# Fitting an antibody Fv to a DUF4242 domain-containing protein

The surface that this antibody Fv covered on its target, a DUF4242 domain-containing protein, combined helices with adjoining loops and mixed aliphatic patches with charged side chains. All structures and binding effects were predictions from modelled interfaces, not measurements.

Target sequence: MLPPTTVYLAICLPPGTMPGGLAEIQLAIADAARKVTEAGHPVRYLNGMYMPAQTRLLCVFAAESEEAAHATVDLVRLPYVQMRAITDQWDQGPAPAD

Starting Fv: VH: EVQLVESGGGLVQPGGSLRLSCAASGFAIVLYEIHWVRQAPGKGLEWIGEIDPLLDSINVHEKFKDRFTISVDKAKNSAYLQMNSLRAEDTAVYYCTRFDFHLTPFGVFSVWGQGTLVTVSS VL: DIQLTQSPSSLSASVGDRVTITCRASESLSDDGENSLQWYQQKPGKAPKLLIYAADNLQSGVPSRFSGSGSGTDFTLTISSLQPEDFATYYCQQNLRGATFGQGTKLEIK

Here is the predicted structure of the unmutated complex.
């Protein structure tokens, strides 16, 4: 299976209290991505960044579609205020050979 | 466009069986919780049960679990409600609905079908 | 099961009126500061439509004349200036433990 090429950003609202903290939720998101992929919708959790001043968790996915990223965060019961495809300079690596 | 369409309702005799279909379009049904809700004529809404294909879980309300089962078919992008040993009190409009968690961690019924009428009568 | 009791069961009102519908839960719907209480609108022959989620959040595309308030066991849906298209039955609904609907409030326009 070829890796997904589209990157999605979810601006999520993490729980106020959570055993194990951010490390546990990040593992749960990665596990959810594997389940969505096994269901036939490729998605990989790339990274998460917590913004304490805003109380937001930024989740970054490489996914076949917004739906695959949505289903991943939905499986962990993680609300979000925004989900968007991002095209930035991080996706502009060396020009494709083929 | 995201849509759910129920079908398979009709007239059935007491003691009979019926399978309702819930066809999804615009989204992959195996990625979401699908719930069934019914409404008897002139009455309120009553929850029947749910299936979560990603978690391989099915939960049917105790009232129905000996007679009703829920399933999903990925190839047809559809969910099903199998109803057995039907009684007059099962006469209702049956809805399927998609359950989403992106607004609140408790979930909401975000997408509803139009409903299909089941009439149980001699 | 958590019971939800709506009041009134029905009412009649005129266009422009302020309408208030209440929902009382048999146990608190609050968990970690969030309330698992939704409001749905259902017009005759149609499926329910989500209006309010988590007690006081307005769903996208719903007119701002609708609002929700309350916490714990007591919740309110308010329509600030009734319009002809608001003729419908309104249900409160909870997801804290299973899913339960209130018995409904039928709103008729005079």
């Amino acid at each position: 299976m070829l890796p997904p090429t589209t990157v999605y950003l979810a601006i999520c609202l993490p729980p106020g209290t959570m055993p194990g903290g951010l490390a546990e939720i990040q593992l749960a998101i990665a596990d959810a991505a594997r389940k969505v992929t096994e269901a036939g919708h490729p998605v990989r959790y790339l990274n998460g960044m917590y913004m304490p001043a805003q109380t937001r968790l930024l989740c970054v996915f490489a996914a076949e579609s917004e739906e695959a990223a949505h289903a991943t965060v939905d499986l962990v019961r993680l609300p979000y205020v925004q989900m968007r495809a991002i095209t930035d300079q991080w996706d502009q690596g060396p020009a494709p050979a083929d | 466009e995201v849509q759910l369409v129920e079908s398979g309702g009709g007239l059935v005799q007491p003691g009979g069986s019926l399978r309702l279909s819930c066809a999804a379009s615009g989204f992959a049904i195996v990625l979401y919780e699908i719930h069934w809700v019914r409404q008897a004529p002139g009455k309120g809404l009553e929850w029947i049960g749910e299936i979560d294909p990603l978690l391989d879980s099915i939960n049917v309300h105790e009232k129905f679990k000996d007679r009703f089962t829920i399933s999903v078919d990925k190839a047809k992008n559809s969910a099903y409600l199998q109803m057995n040993s039907l009684r007059a009190e099962d006469t209702a409009v049956y809805y399927c609905t998609r359950f989403d968690f992106h607004l609140t961690p408790f979930g909401v019924f975000s997408v509803w079908g139009q409903g299909t009428l089941v009439t149980v009568s001699s | 099961d958590i019971q939800l009791t709506q009041s009134p069961s029905s009412l009649s009102a005129s266009v422009g009126d302020r309408v208030t519908i209440t929902c009382r839960a048999s146990e608190s719907l609050s968990d970690d500061g969030e309330n698992s209480l939704q409001w749905y609108q259902q017009k005759p022959g149609k499926a329910p439509k989500l209006l309010i989620y988590a007690a006081d959040n307005l769903q996208s595309g719903v007119p701002s004349r609708f609002s929700g308030s309350g916490s714990g066991t007591d919740f309110t849906l308010t329509i600030s200036s009734l319009q002809p298209e608001d003729f419908a039955t309104y249900y409160c609904q909870q997801n804290l433990r299973g899913a339960t609907f209130g018995q409904g409030t039928k709103l008729e326009i005079k």

Binder residues are marked HC (heavy chain) or LC (light chain), and unmarked residues belong to the target. Numbering is sequential along each chain and follows no antibody scheme.

At the start, CDR-H1 lay against target His41, Glu67, His70 and Ala71, CDR-H2 covered Val36 and Leu75, and CDR-H3 reached from helical Asp74 to the loop bearing Arg77, Pro79 and Tyr80. Each step mutated the best design so far, called the reference, and was judged against it.

## Step 1: HC F101R and H102T

With HC F101R and H102T, the complex was predicted to be far less stable. HC Phe101 had rested against Asp74 and Arg77, and HC His102 against His70 and Tyr80. The variant could not be placed reliably, so its contacts were unknown. Losing both rings and bringing positive charge near Arg77 were plausible causes. The reference stood.

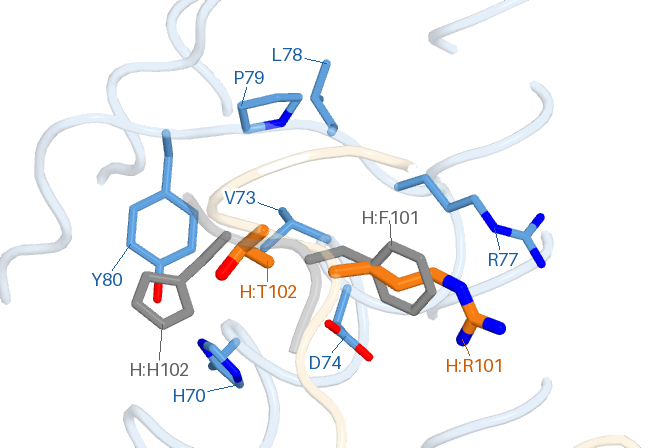
HC F101R and H102T are shown near target His70, Asp74, Arg77 and Tyr80, with old side chains gray, new ones orange and target residues blue. Only one of the repeated predictions is pictured each time, with dashes for its possible hydrogen bonds; the text goes by what most predictions agree on, which may be fewer bonds.

## Step 2: HC L31M

Under HC L31M, predicted affinity fell steeply, and the mutation was dropped. The leucine had nestled among His41, Glu67 and Ala71, whereas the methionine variant found no dependable binding position. This site may have needed a compact, branched side chain that flexible methionine could not imitate.

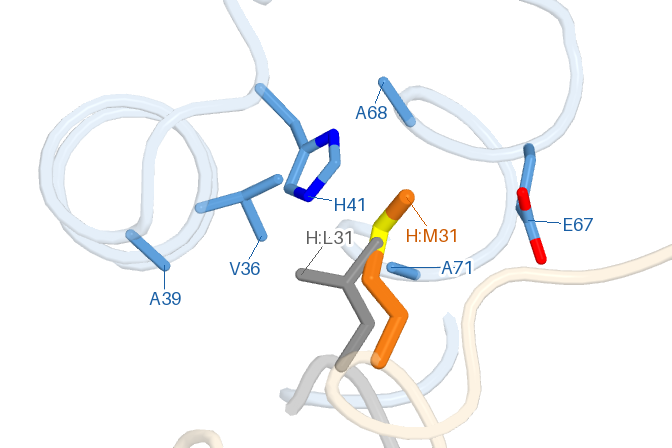
HC L31M is shown among target His41, Glu67 and Ala71.

## Step 3: HC L54W and L55M

Our calculations indicated that HC L54W and L55M strongly disfavored complex formation, so neither was kept. Both CDR-H2 leucines had touched Leu75. The tryptophan still did, but exchanged Val36 for Lys35, while the methionine made no lasting contact. Elsewhere, HC Ala28 and HC Lys74 lost their hydrogen bonds to Glu67 and Ala39, respectively, and HC Leu31 left His41. These scattered losses suggested that the bulkier pair had shifted the binder.

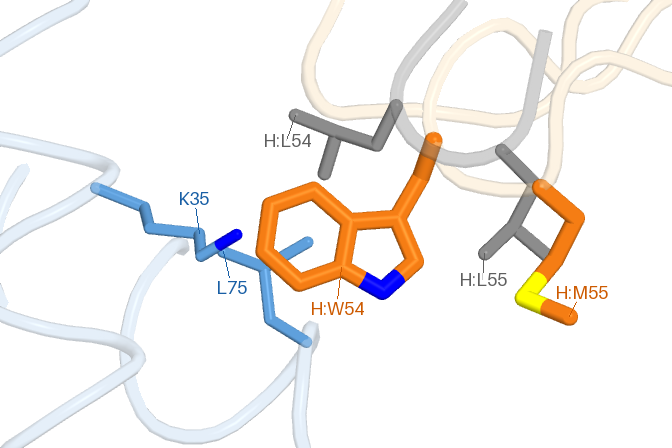
HC L54W and L55M are shown by target Lys35 and Leu75, with the old binder superimposed on the new pose.

## Step 4: HC A28S and H102S

Put simply, HC A28S and H102S made the modelled binder stick less tightly, and both were discarded. HC Ser28 added a hydrogen bond to His41. HC Ser102 preserved the backbone bonds to Asp74 and Tyr80 but no longer reached His70, and LC Asp32 lost its bond to Thr17. The histidine ring probably supplied useful packing, although the paired change left this unproven.

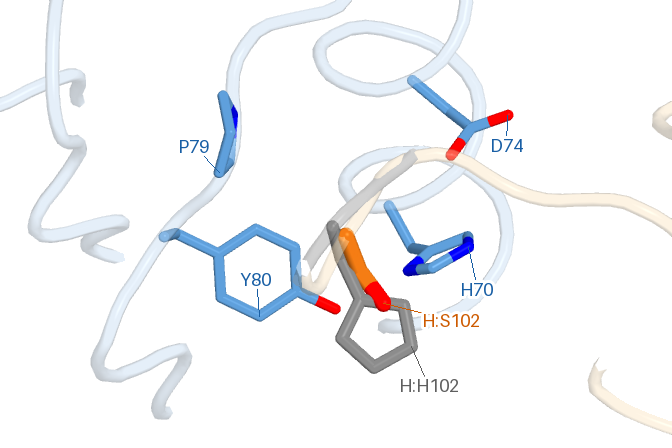
HC H102S is shown with target His70, Asp74, Pro79 and Tyr80.

## Step 5: HC P53R

Upon mutation HC P53R, the complex was predicted to form more readily, and the variant became the reference. Neither residue at this CDR-H2 position held a steady contact with the target, so contacts did not explain the gain. Removing proline's backbone constraint may have let the loop settle differently.

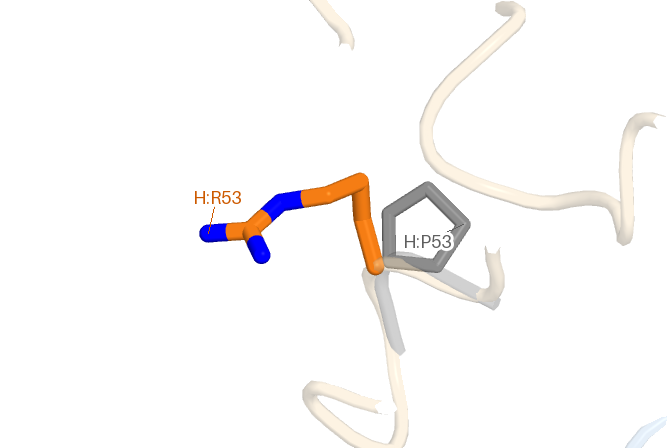
HC P53R is shown with no target residue near enough to draw.

## Step 6: LC S30I

Given LC S30I, the complex was expected to be about as stable as before. Neither serine nor isoleucine at this CDR-L1 position engaged the target consistently, so the added hydrophobic surface apparently found no partner. Serine was retained.

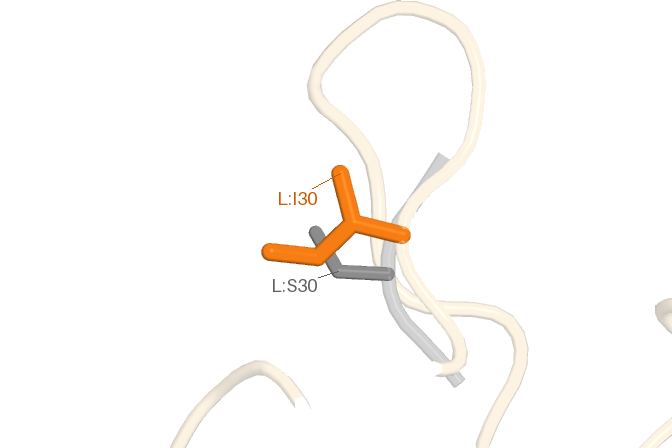
LC S30I is shown without target residues, none being close by.

## Step 7: HC P105L

Under HC P105L, computed affinity moved sharply downward, and proline stayed. The proline had lain against Pro79, while leucine touched both Pro79 and Pro15. The extra contact did not account for the loss; more likely, the proline ring had helped hold CDR-H3 in shape.

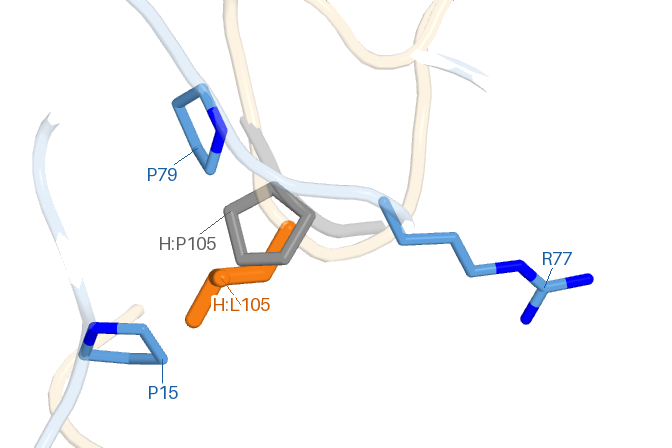
HC P105L is shown beside target Pro15, Arg77 and Pro79.

## Step 8: HC H102L and T104W

The calculations indicated that HC H102L and T104W greatly disfavored binding, leaving the reference in place. HC His102 had combined ring packing with backbone bonds to Asp74 and Tyr80, whereas HC Thr104 only grazed Pro79. No trustworthy arrangement emerged for the variant. Loss of the histidine, crowding by tryptophan, or both could have been responsible.

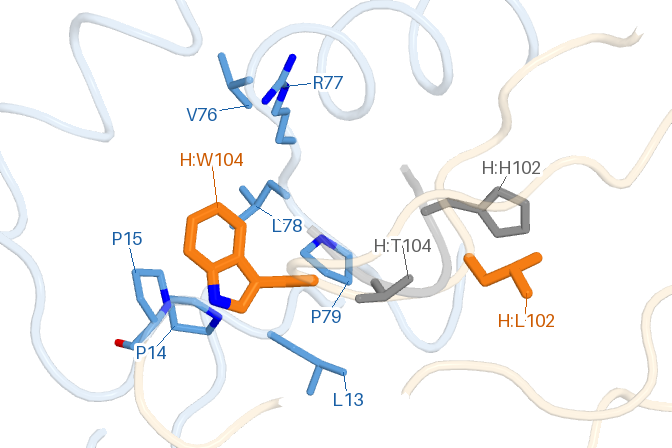
HC H102L and T104W are shown near target Pro15, Arg77 and Pro79, with the variant superimposed on the earlier pose.

## Step 9: HC D52Y and F99M

In short, HC D52Y and F99M were predicted to tighten binding, and both entered the reference. HC Asp52 had lacked a stable partner, but tyrosine leaned on Leu75. HC Met99, like the phenylalanine before it, merely brushed Asp74, and HC Tyr32 gained a hydrogen bond to Glu67. Covering hydrophobic Leu75 with a ring was a reasonable explanation, though neither mutation was tested alone.

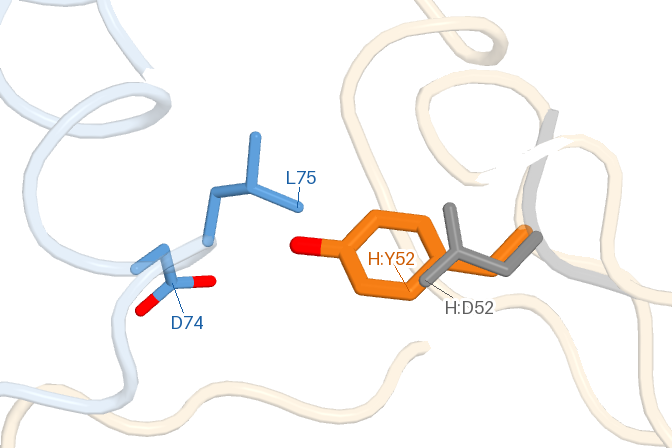
HC D52Y is shown next to target Asp74 and Leu75.

## Step 10: HC Y52G and F101Y

Upon mutations HC Y52G and F101Y, the modelled complex formed less readily, and the pair was set aside. Glycine gave up the Leu75 contact, while HC Tyr101 kept the phenylalanine's contacts and added a hydrogen bond to Arg77. HC Arg53 now engaged Asp74 and Leu75. However, the salt bridge from HC Glu33 to Arg77 disappeared, as did the HC Tyr32 bond to Glu67 and the HC Leu54 contact with Val36. The rearrangement seemed to cost more than it returned.

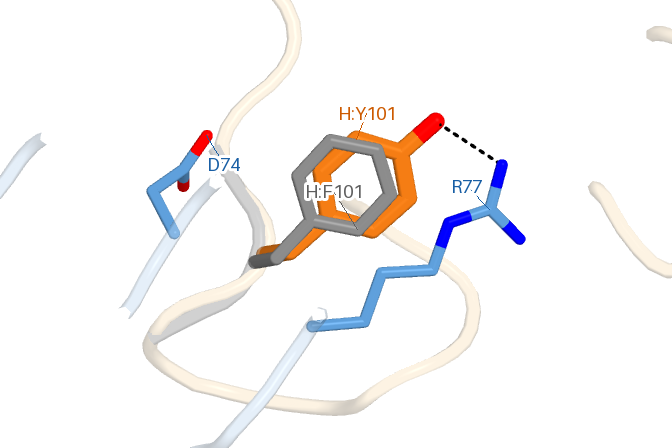
HC F101Y is shown with target Asp74 and Arg77.

## Step 11: HC M99R

Once the binder acquired HC M99R, predicted stability remained about the same. Methionine had scarcely met Asp74, and arginine instead sat near the like-charged Arg77. A new contact between HC Leu55 and Lys35 may have offset any repulsion. Methionine was kept.

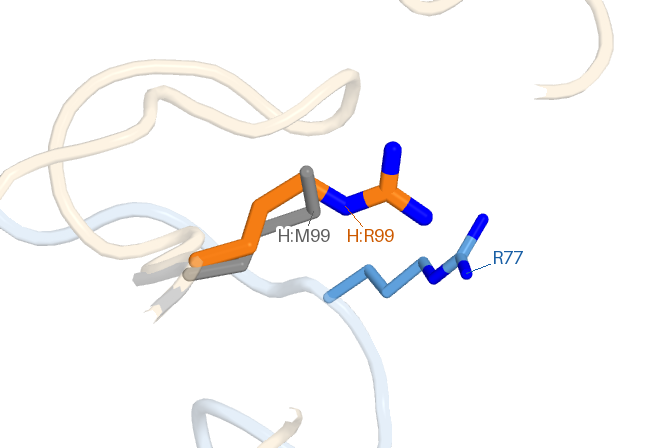
HC M99R is shown near target Arg77.

## Step 12: HC L55E

Under HC L55E, predicted affinity moved upward, and this variant became the reference. Glutamate maintained the leucine's contact with Leu75 and added a salt bridge to Arg77, against which HC Tyr52 now also packed. Glutamate apparently suited this boundary because its methylene groups could meet the leucine while its carboxylate paired with the arginine.

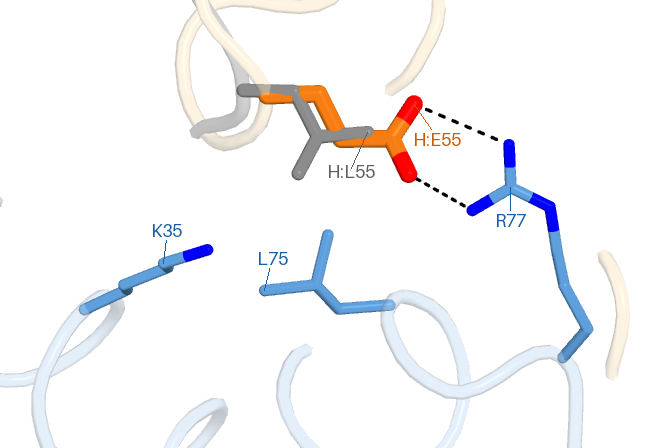
HC L55E is shown with target Lys35, Leu75 and Arg77.

## Step 13: HC L54F and F101M

Our calculations indicated that HC L54F and F101M heavily disfavored the complex, and neither was adopted. HC Phe54 still touched Leu75 but traded Val36 for Ala39, while HC Met101 retained the contacts with Asp74 and Arg77. Arg77 gained a bond to the HC Pro105 backbone but lost HC Tyr52 and its salt bridge with HC Glu55. LC Asp32 also lost a bond to Gly16. As in step 3, an aromatic residue at HC position 54 may have fitted poorly, but a second mutation again clouded the cause.

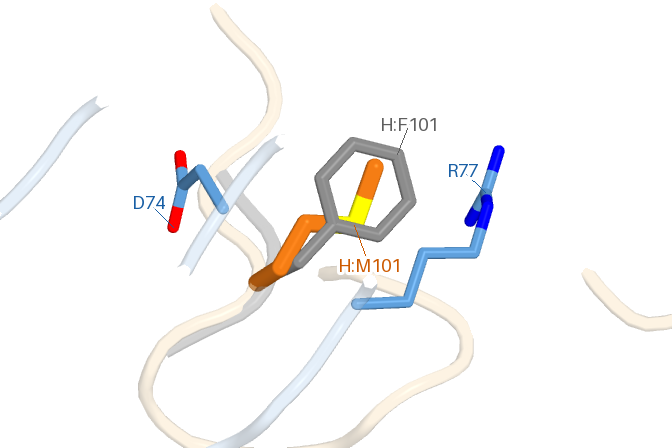
HC F101M is shown against target Asp74 and Arg77.

## Step 14: HC Y32F and F101Y

Put simply, HC Y32F and F101Y left the modelled binder sticking much as before, so the reference was unchanged. HC Phe32 lacked the hydroxyl that had bonded to Glu67 but extended its packing to Ala71, and HC Tyr101 reproduced the phenylalanine's contacts. HC Ala28 also met His41, and HC Tyr52 bonded to the Leu75 backbone. Gains and losses appeared to balance.

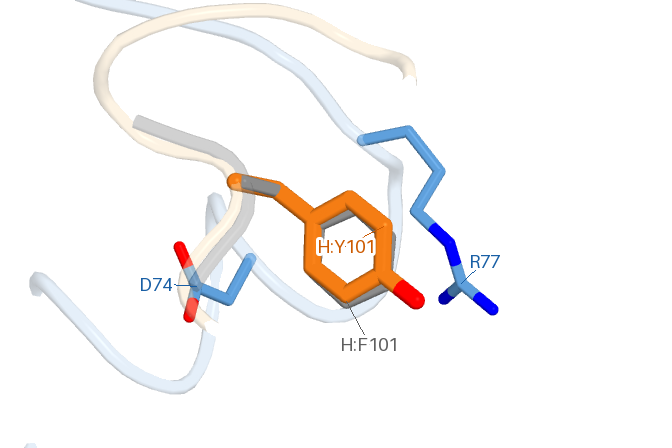
HC F101Y is shown beside target Asp74 and Arg77.

## Step 15: HC V30E

Upon mutation HC V30E, the complex was computed to form about as readily, and valine remained. Valine had only skimmed Ala39, whereas glutamate hydrogen-bonded to His41. That bond may have done little more than replace the carboxylate's bonds to water.

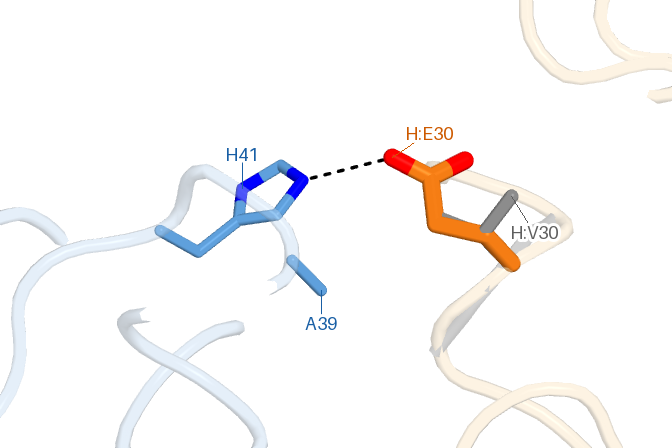
HC V30E is shown with target Ala39 and His41.

## Step 16: HC A28T

With HC A28T, the complex was expected to be roughly as stable, so alanine stayed. Threonine kept the backbone bond to Glu67, added a side-chain bond to it and touched His41. These additions seemed to bring little net benefit.

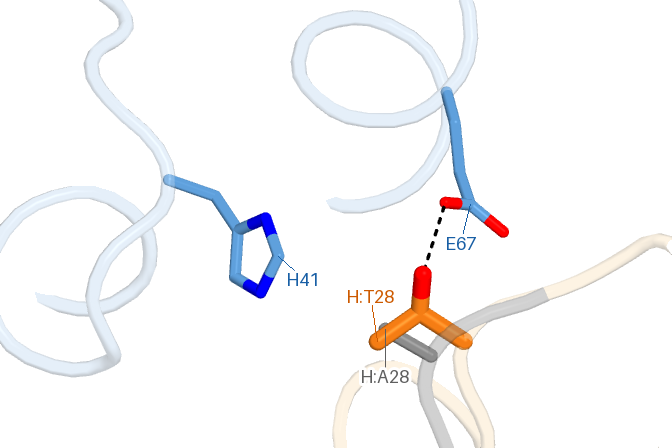
HC A28T is shown near target His41 and Glu67.

## Step 17: HC A28N

Under HC A28N, predicted affinity hardly moved, and alanine again stayed. Asparagine preserved the backbone bond, added its own bond to Glu67 and lay against His41 and Glu67, while HC Tyr52 slipped off Arg77. Every residue tried here shared the backbone bond, which perhaps mattered more than the side chain.

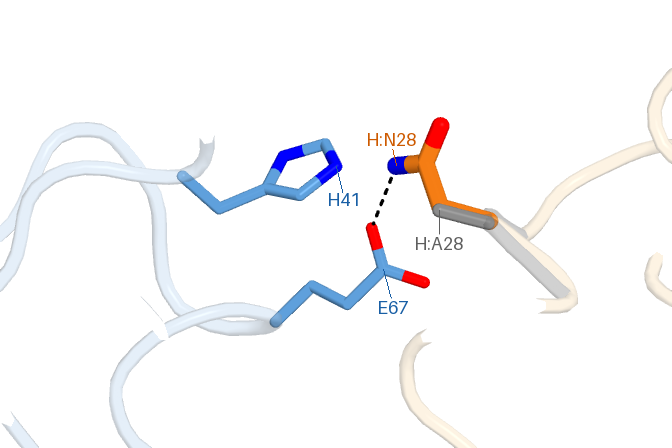
HC A28N is shown by target His41 and Glu67.

## Step 18: HC D100E

The calculations indicated that HC D100E was essentially neutral toward complex formation, and it was not carried forward. Glutamate reached His70 with a hydrogen bond, and LC Asp32 gained bonds to Thr17. Like aspartate, however, it left a negative charge near Asp74, so any repulsion presumably persisted.

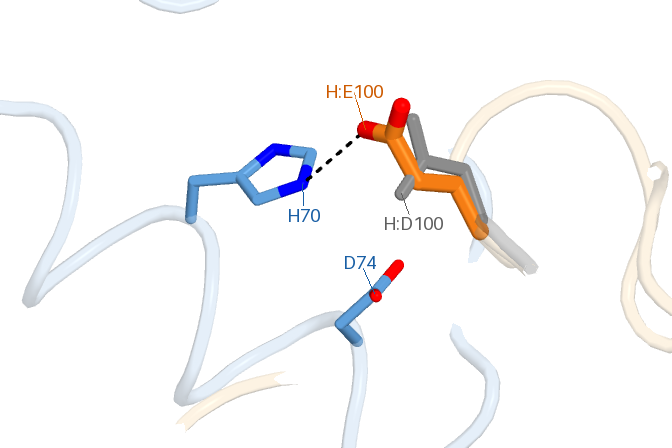
HC D100E is shown with target His70 and Asp74.

## The resulting design and what the target favored

The best design was the reference from step 12, carrying HC D52Y, P53R, L55E and F99M. It was predicted to bind far better than the starting Fv, through a confidently modelled interface.

Final Fv: VH: EVQLVESGGGLVQPGGSLRLSCAASGFAIVLYEIHWVRQAPGKGLEWIGEIYRLEDSINVHEKFKDRFTISVDKAKNSAYLQMNSLRAEDTAVYYCTRMDFHLTPFGVFSVWGQGTLVTVSS VL: DIQLTQSPSSLSASVGDRVTITCRASESLSDDGENSLQWYQQKPGKAPKLLIYAADNLQSGVPSRFSGSGSGTDFTLTISSLQPEDFATYYCQQNLRGATFGQGTKLEIK

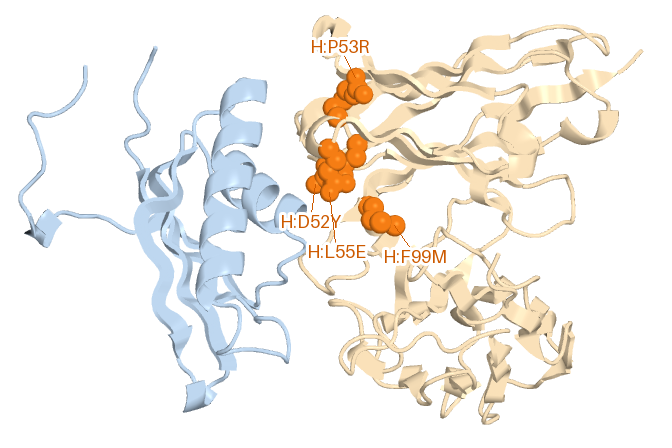
The whole final complex is shown with the target pale blue, the binder pale orange and side chains that differ from the start as orange spheres.

The heavy chain carried nearly all of the interface. On the target's helices, the predictions favored leucine at HC positions 31 and 54, against Ala71 and against Val36 and Leu75, respectively. Around Leu75 and Arg77, they favored a design with aromatic HC Tyr52 and acidic HC Glu55, which joined HC Glu33 in pairing with the arginine. Arginine was preferred to proline at HC position 53, for reasons the contacts did not reveal.

In CDR-H3, the favored designs kept an aromatic ring at HC position 101 against Asp74 and Arg77, HC His102 against His70 and Tyr80 with its backbone bonds intact, and HC Pro105 against Pro79.

The predictions argued against methionine at HC position 31 and leucine at HC position 105. On the less certain evidence of paired mutations, they also discouraged enlarging HC Leu54 or removing the rings at HC positions 52, 101 and 102. Extra hydrogen bonds from HC positions 28, 30 and 100 brought no clear predicted gain.